Mutations in a minibinder against a PIN domain-containing protein

The target was a PIN domain-containing protein from Cytophagales.

Target sequence: MINRVVVDTNLWISFLITRKYSFLETLINSNKIKLLFSSELLTEFIEVAKRPKFKSYFNESDLDRILQFMKEFSELIEIQSDVHLCRDENDDFLINLCIDGNANYLLTGDHDLLSIGVINNTKIVSYGDFMEEMSLH

Starting binder sequence: NEAKELAEETLDAAREYAEENGELTDDIKEALDKLKEAAENADVDKALDTLAKYAKKMSFRVLKYLIYVVLLVIELKANQ

Co-folded model of the target and the binder:
Amino acid sequence: MINRVVVDTNLWISFLITRKYSFLETLINSNKIKLLFSSELLTEFIEVAKRPKFKSYFNESDLDRILQFMKEFSELIEIQSDVHLCRDENDDFLINLCIDGNANYLLTGDHDLLSIGVINNTKIVSYGDFMEEMSLH
Amino acid sequence: NEAKELAEETLDAAREYAEENGELTDDIKEALDKLKEAAENADVDKALDTLAKYAKKMSFRVLKYLIYVVLLVIELKANQ
């Protein structure tokens, strides 16, 4: 079974800056996960990555590598749901991406998202907890 | 250079696909024009801004073409 995974924007930014996403690459290359993406998530990732406070932490080669990674290993999902569950309504698109993409996991460090716990078939977990869960199998 | 030629070829392919499928809206025409300018100038910021602005206004096939163009613009900048 291939797990369908959404990575939140801030976690993508963390991967851009730290370059620590080889665990995901391993899971993708062994056909254990598929990443889900959307136009909204791409837009937010680009907008956040361009902020001055992040620009000094990565170069254009880092940006090239992570965008190529997203392009090659992600399924694009058209968000059509309009569920409103988040305290910050700007995060509702992540929930709607999970619903419309039939996600099994949403990976996030956001306390408000983590407090939701589960929506439909999607477990909302930290990256650390996800790594532990995937390592048991 | 090779990346610039490929970016122009990819933009032409995106335009042709959009036209054949009835998807060549004014928004897509503008996105293609801006990406052409970005490729001509190796302007990564303009390429990223254009992608972010128009990503929700196109089909997945057109979007994949434009993501590839952005990657080529990044390559052009890296080669300066």

All structures and outcomes described here were computed, and none was tested experimentally.

The Phe60→Asn variant far outperformed the starting design in predicted binding. In the binder's fourth helix, Phe60 had rested against target Leu76, Ile77 and Glu78. Asn60 kept only the Leu76 contact but added a hydrogen bond to that residue's backbone, suggesting that this target strand suited a small polar partner. The variant became the running best.

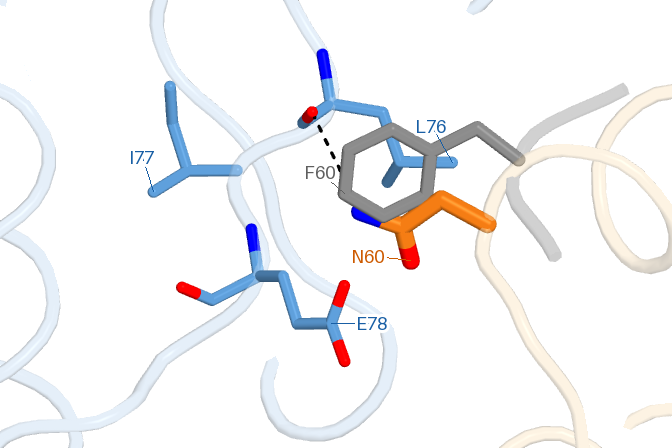
Binder Phe60→Asn beside target Leu76, Ile77 and Glu78, with the old side chain gray, the new one orange and target residues blue. In every panel, a dashed line is a polar contact in that particular model; the text follows the consensus of the predictions, so the two can differ.

Ala52→His made predicted binding much weaker. Ala52, in the binder's third helix, had sat against target Ile46, whereas the histidine variant could not be placed reliably. The ring may have been too large for the space.

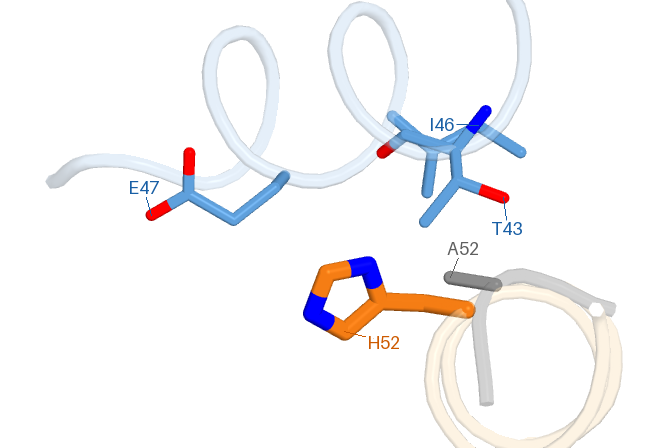
Binder Ala52→His with target Thr43, Ile46 and Glu47.

Lys56→Ser sent expected affinity sharply down. From a binder loop, Lys56 had lain along target Ser39 and Glu40; serine only grazed Ser39. Binder Leu71 gained contact with target Asp64, but this apparently could not offset the loss of lysine's reach and its positive charge near Glu40.

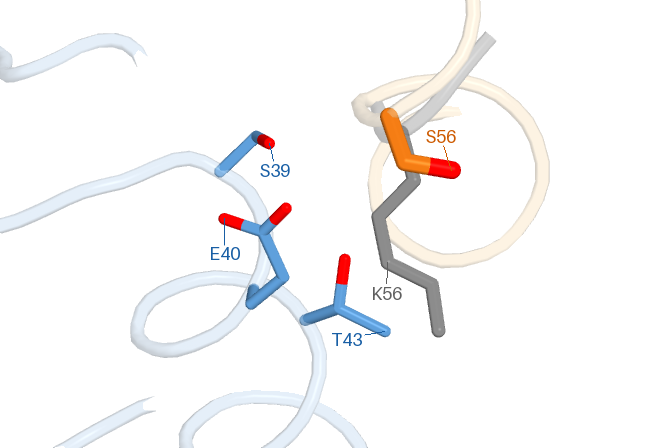
Binder Lys56→Ser with target Ser39, Glu40 and Thr43.

Computationally, the binder carrying Asn60→His bound less favorably than the running best. Histidine spread over target Leu76, Ile77 and Glu78 but lost the backbone hydrogen bond, a likely cause of the decline. Elsewhere, binder Ala52 and Leu71 picked up target Thr43 and Asp64, respectively, while binder Tyr68 parted from target Lys71.

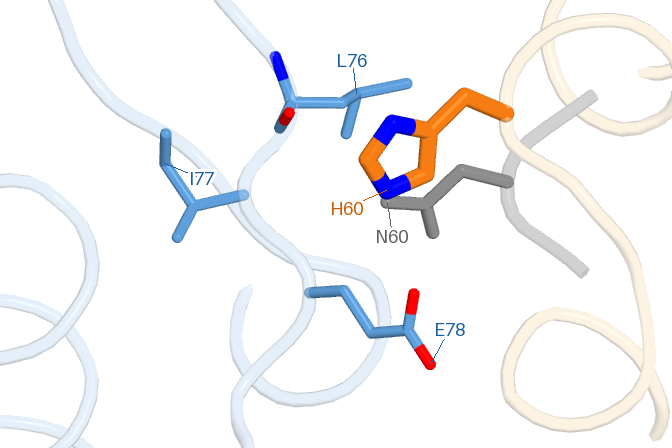
Binder Asn60→His with target Leu76, Ile77 and Glu78.

With Asn60→Lys, the modelled complex seemed more loosely bound. Lysine still leaned on target Leu76 but made no hydrogen bond to its backbone, again pointing to the value of asparagine's short amide side chain.

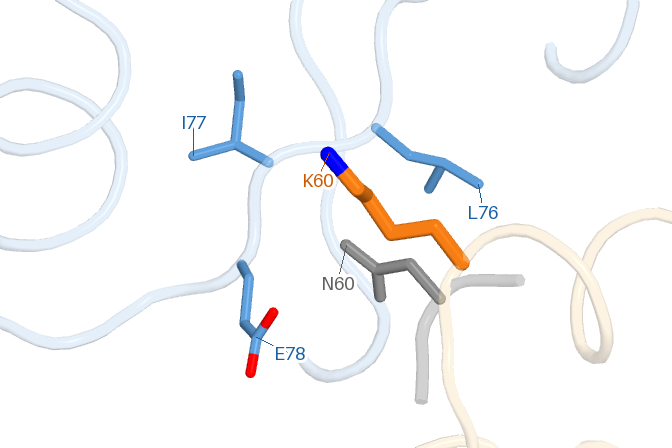
Binder Asn60→Lys with target Leu76, Ile77 and Glu78.

The predicted effect of Lys56→Glu on target engagement was a large reduction. Lysine had contacted target Ser39 and Glu40, but no dependable binding arrangement emerged with glutamate. Repulsion from Glu40 was plausible, although the serine variant suggested that removing lysine was costly in itself.

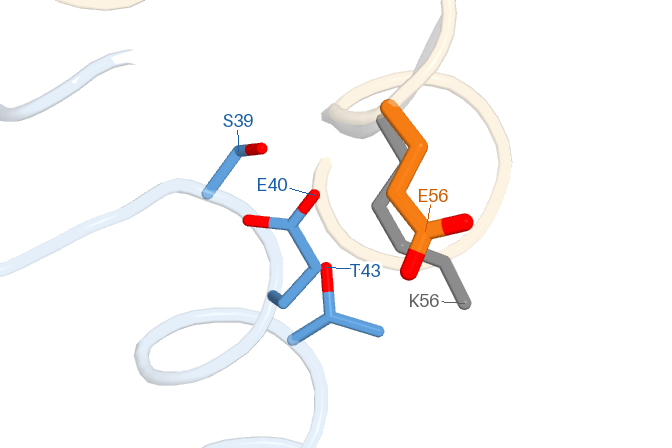
Binder Lys56→Glu with target Ser39, Glu40 and Thr43.

Ala52→Val underperformed the running best in predicted binding. Valine extended alanine's contact with target Ile46 to Thr43 and Glu47, while binder Leu63 lost its contact with target Leu42. As with histidine, extra bulk here may have kept the helices from seating closely.

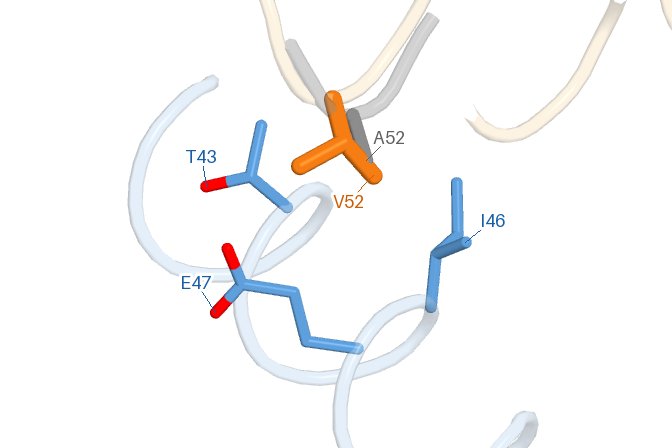
Binder Ala52→Val with target Thr43, Ile46 and Glu47.

Val44→Asp made computed binding far weaker. Val44, in the binder's third helix, had packed against target Glu60, and the variant had no trustworthy placement. Replacing a nonpolar group with a carboxylate beside an acidic residue probably introduced repulsion.

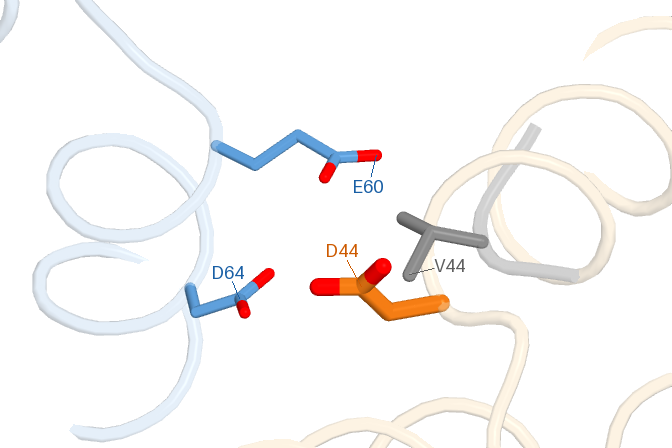
Binder Val44→Asp with target Glu60 and Asp64.

Lys64→Glu moved predicted affinity up and was carried forward alongside Asn60. Lys64, in the binder's fourth helix, had rested on target Leu76, which glutamate only brushed. No new interaction appeared, so the contacts did not explain the gain.

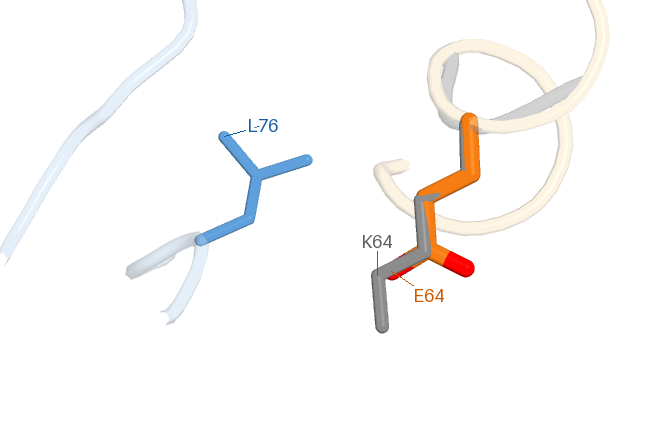
Binder Lys64→Glu with target Leu76.

The binder carrying Ile67→Val was computed to bind far less favorably than the running best. In the fourth helix, Ile67 had pressed against target Leu42; valine, one carbon smaller, scarcely reached target Leu42 and Lys71. This hydrophobic patch appeared to need isoleucine's full length.

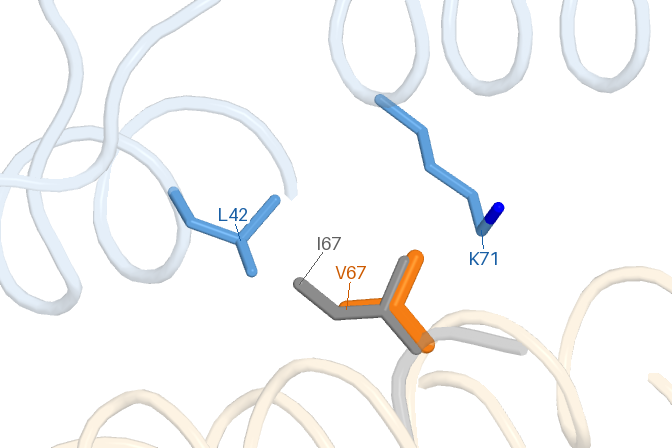
Binder Ile67→Val with target Leu42 and Lys71.

With Leu71→Met, the modelled complex seemed more tightly bound, and the mutation joined the running best. Methionine, also in the binder's fourth helix, retained leucine's contacts with target Leu67 and Gln68 and added target Lys71. Binder Ile74 also gained contact with target Glu60. The longer, more flexible side chain may have fitted the target helix better.

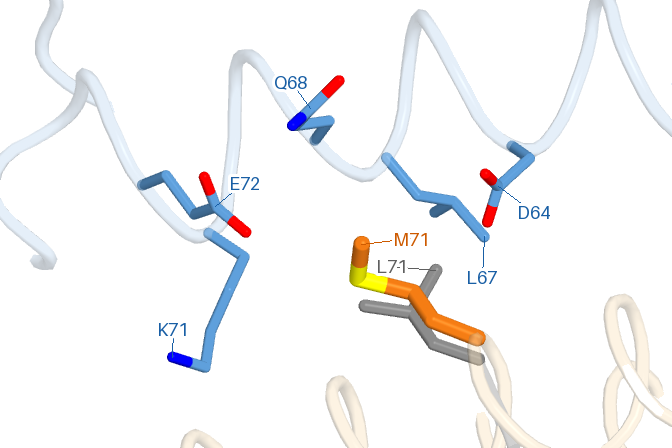
Binder Leu71→Met with target Asp64, Leu67, Gln68, Lys71 and Glu72.

Ile67→Asn greatly reduced predicted target engagement. In the running best, binder Ile67 now lay against target Phe37, Leu42 and Lys71, whereas the position of the asparagine variant on the target was uncertain. A short polar amide was presumably a poor match for this largely nonpolar site.

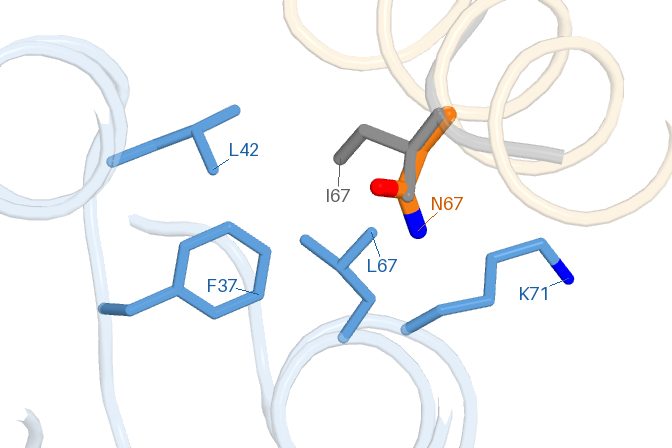
Binder Ile67→Asn, overlaid on the earlier design's pose, with target Phe37, Leu42, Leu67 and Lys71.

The reversion Glu64→Lys roughly matched the running best in predicted binding, and Glu64 was kept. Glutamate had only skimmed target Lys71 and Leu76; lysine packed against Leu76 and hydrogen-bonded to the backbones of target Lys71 and Ser74. Binder Ala52 gained a backbone hydrogen bond to target Thr43, while binder Ile67 lost target Lys71. Glutamate's earlier advantage was therefore not evident with Met71 in the binder.

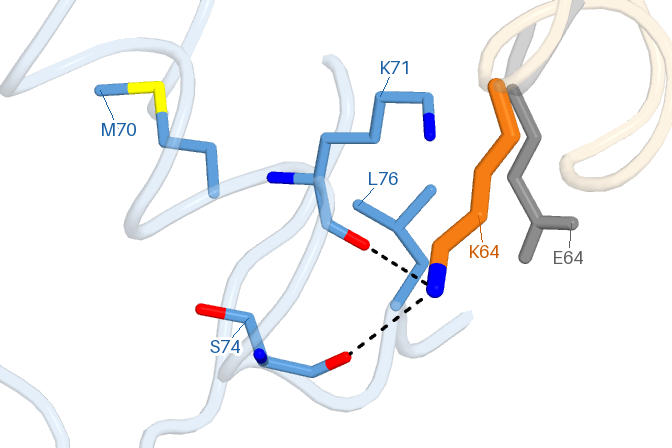
Binder Glu64→Lys with target Met70, Lys71, Ser74 and Leu76.

Tyr68→Phe weakened predicted binding greatly. Either ring at this fourth-helix position lay against target Lys71, but neighboring binder Ile67 lost its contact with that lysine in the variant. The hydroxyl appeared to matter, though the contacts did not fully account for so large an effect.

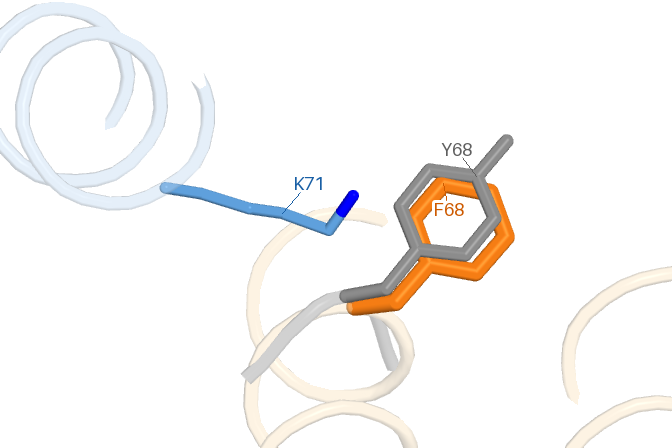
Binder Tyr68→Phe with target Lys71.

Asp26→Glu left expected affinity essentially flat and was not retained. Neither side chain, in the binder's second helix, made lasting contact with the target, consistent with a conservative change away from the interface.

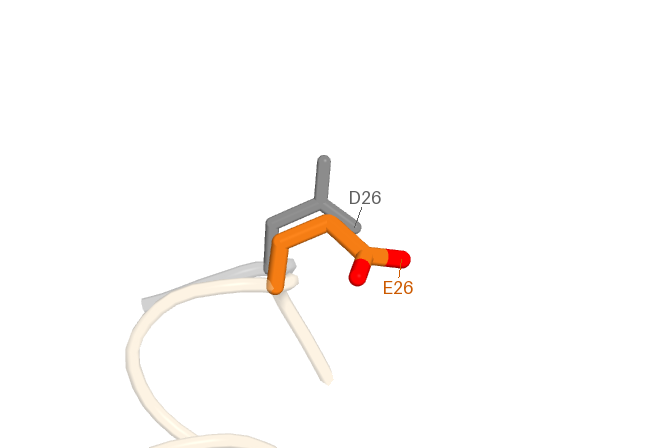
Binder Asp26→Glu, with no target residue near enough to draw.

Computationally, the binder carrying Ala55→Phe compared very unfavorably with the running best. Ala55, in the third helix, had lightly touched target Ser39, Leu42 and Thr43. With phenylalanine no convincing complex was obtained, suggesting that the gap was too narrow for an aromatic ring.

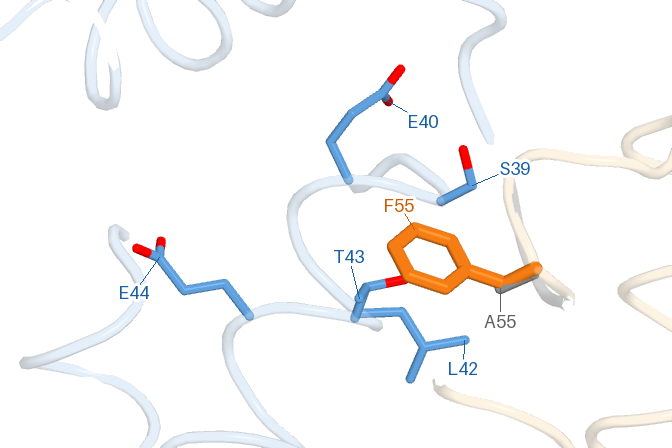
Binder Ala55→Phe, overlaid on the earlier design's pose, with target Ser39, Glu40, Leu42, Thr43 and Glu44.

With the reversion Asn60→Phe, the modelled complex seemed much more loosely bound. Phenylalanine still contacted target Leu76 but could not hydrogen-bond to its backbone. Binder Leu63 lost target Leu76 and binder Met71 lost target Lys71, although binder Ala52 gained a backbone hydrogen bond to target Thr43. The preference for asparagine thus persisted alongside the other retained mutations.

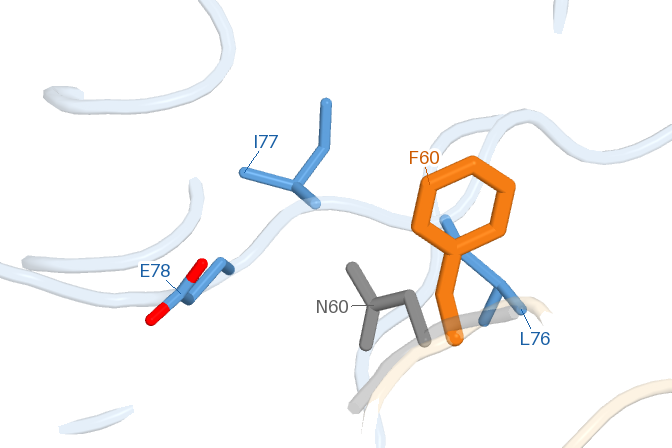
Binder Asn60→Phe with target Leu76, Ile77 and Glu78.

The computed effect of Ala55→Asp was a steep drop in target engagement. In place of alanine's light contacts with target Ser39, Leu42 and Thr43, aspartate formed a salt bridge with target Lys20, and the binder sat differently. The original site probably accommodated charge as poorly as bulk.

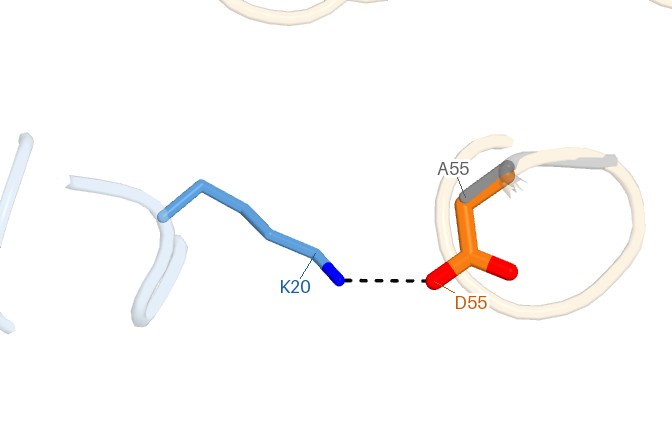
Binder Ala55→Asp with target Lys20, the old binder overlaid on the new pose.

The best design overall carried Phe60→Asn + Lys64→Glu + Leu71→Met. It was predicted to bind far better than the starting design, and its interface was modelled with confidence.

Final binder sequence: NEAKELAEETLDAAREYAEENGELTDDIKEALDKLKEAAENADVDKALDTLAKYAKKMSNRVLEYLIYVVMLVIELKANQ

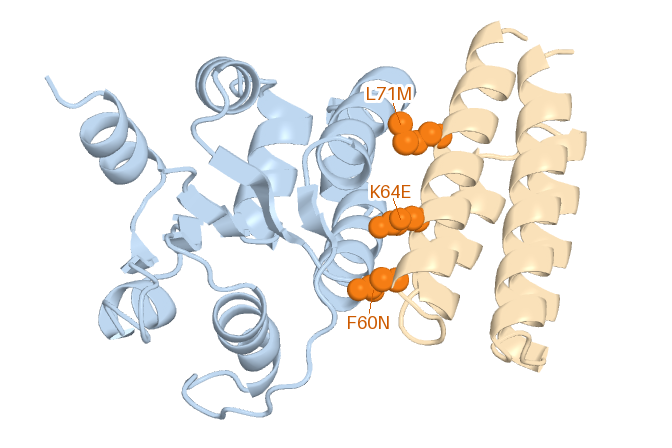
The final complex, with the target pale blue, the binder pale orange and the side chains from Phe60→Asn + Lys64→Glu + Leu71→Met as orange spheres.

The predictions favored a nonpolar face on the binder's third and fourth helices, with Leu48, Leu51, Leu63 and Ile67 covering the region around target Leu42 and Ile46. Binder position 67 did best with full-length isoleucine, 68 with tyrosine against target Lys71, and 71 with methionine along target Leu67, Gln68 and Lys71. Binder Val44 and Ile74 met target Glu60. Among polar contacts, the predictions favored binder Asn60 bonding to the backbone of target Leu76, and binder Lys56 beside target Ser39 and Glu40. Binder Asp45 and Asp49 formed salt bridges with target Lys50 but, like Leu48, Leu51, Leu63 and Ile74, were never varied. Binder position 64 showed no consistent preference.

The binder changes that the predictions disfavored were enlarging Ala52 or Ala55, placing acids at 44, 55 or 56, shortening Lys56 or Ile67, removing the Tyr68 hydroxyl, and giving up the Asn60 hydrogen bond, even for broader packing.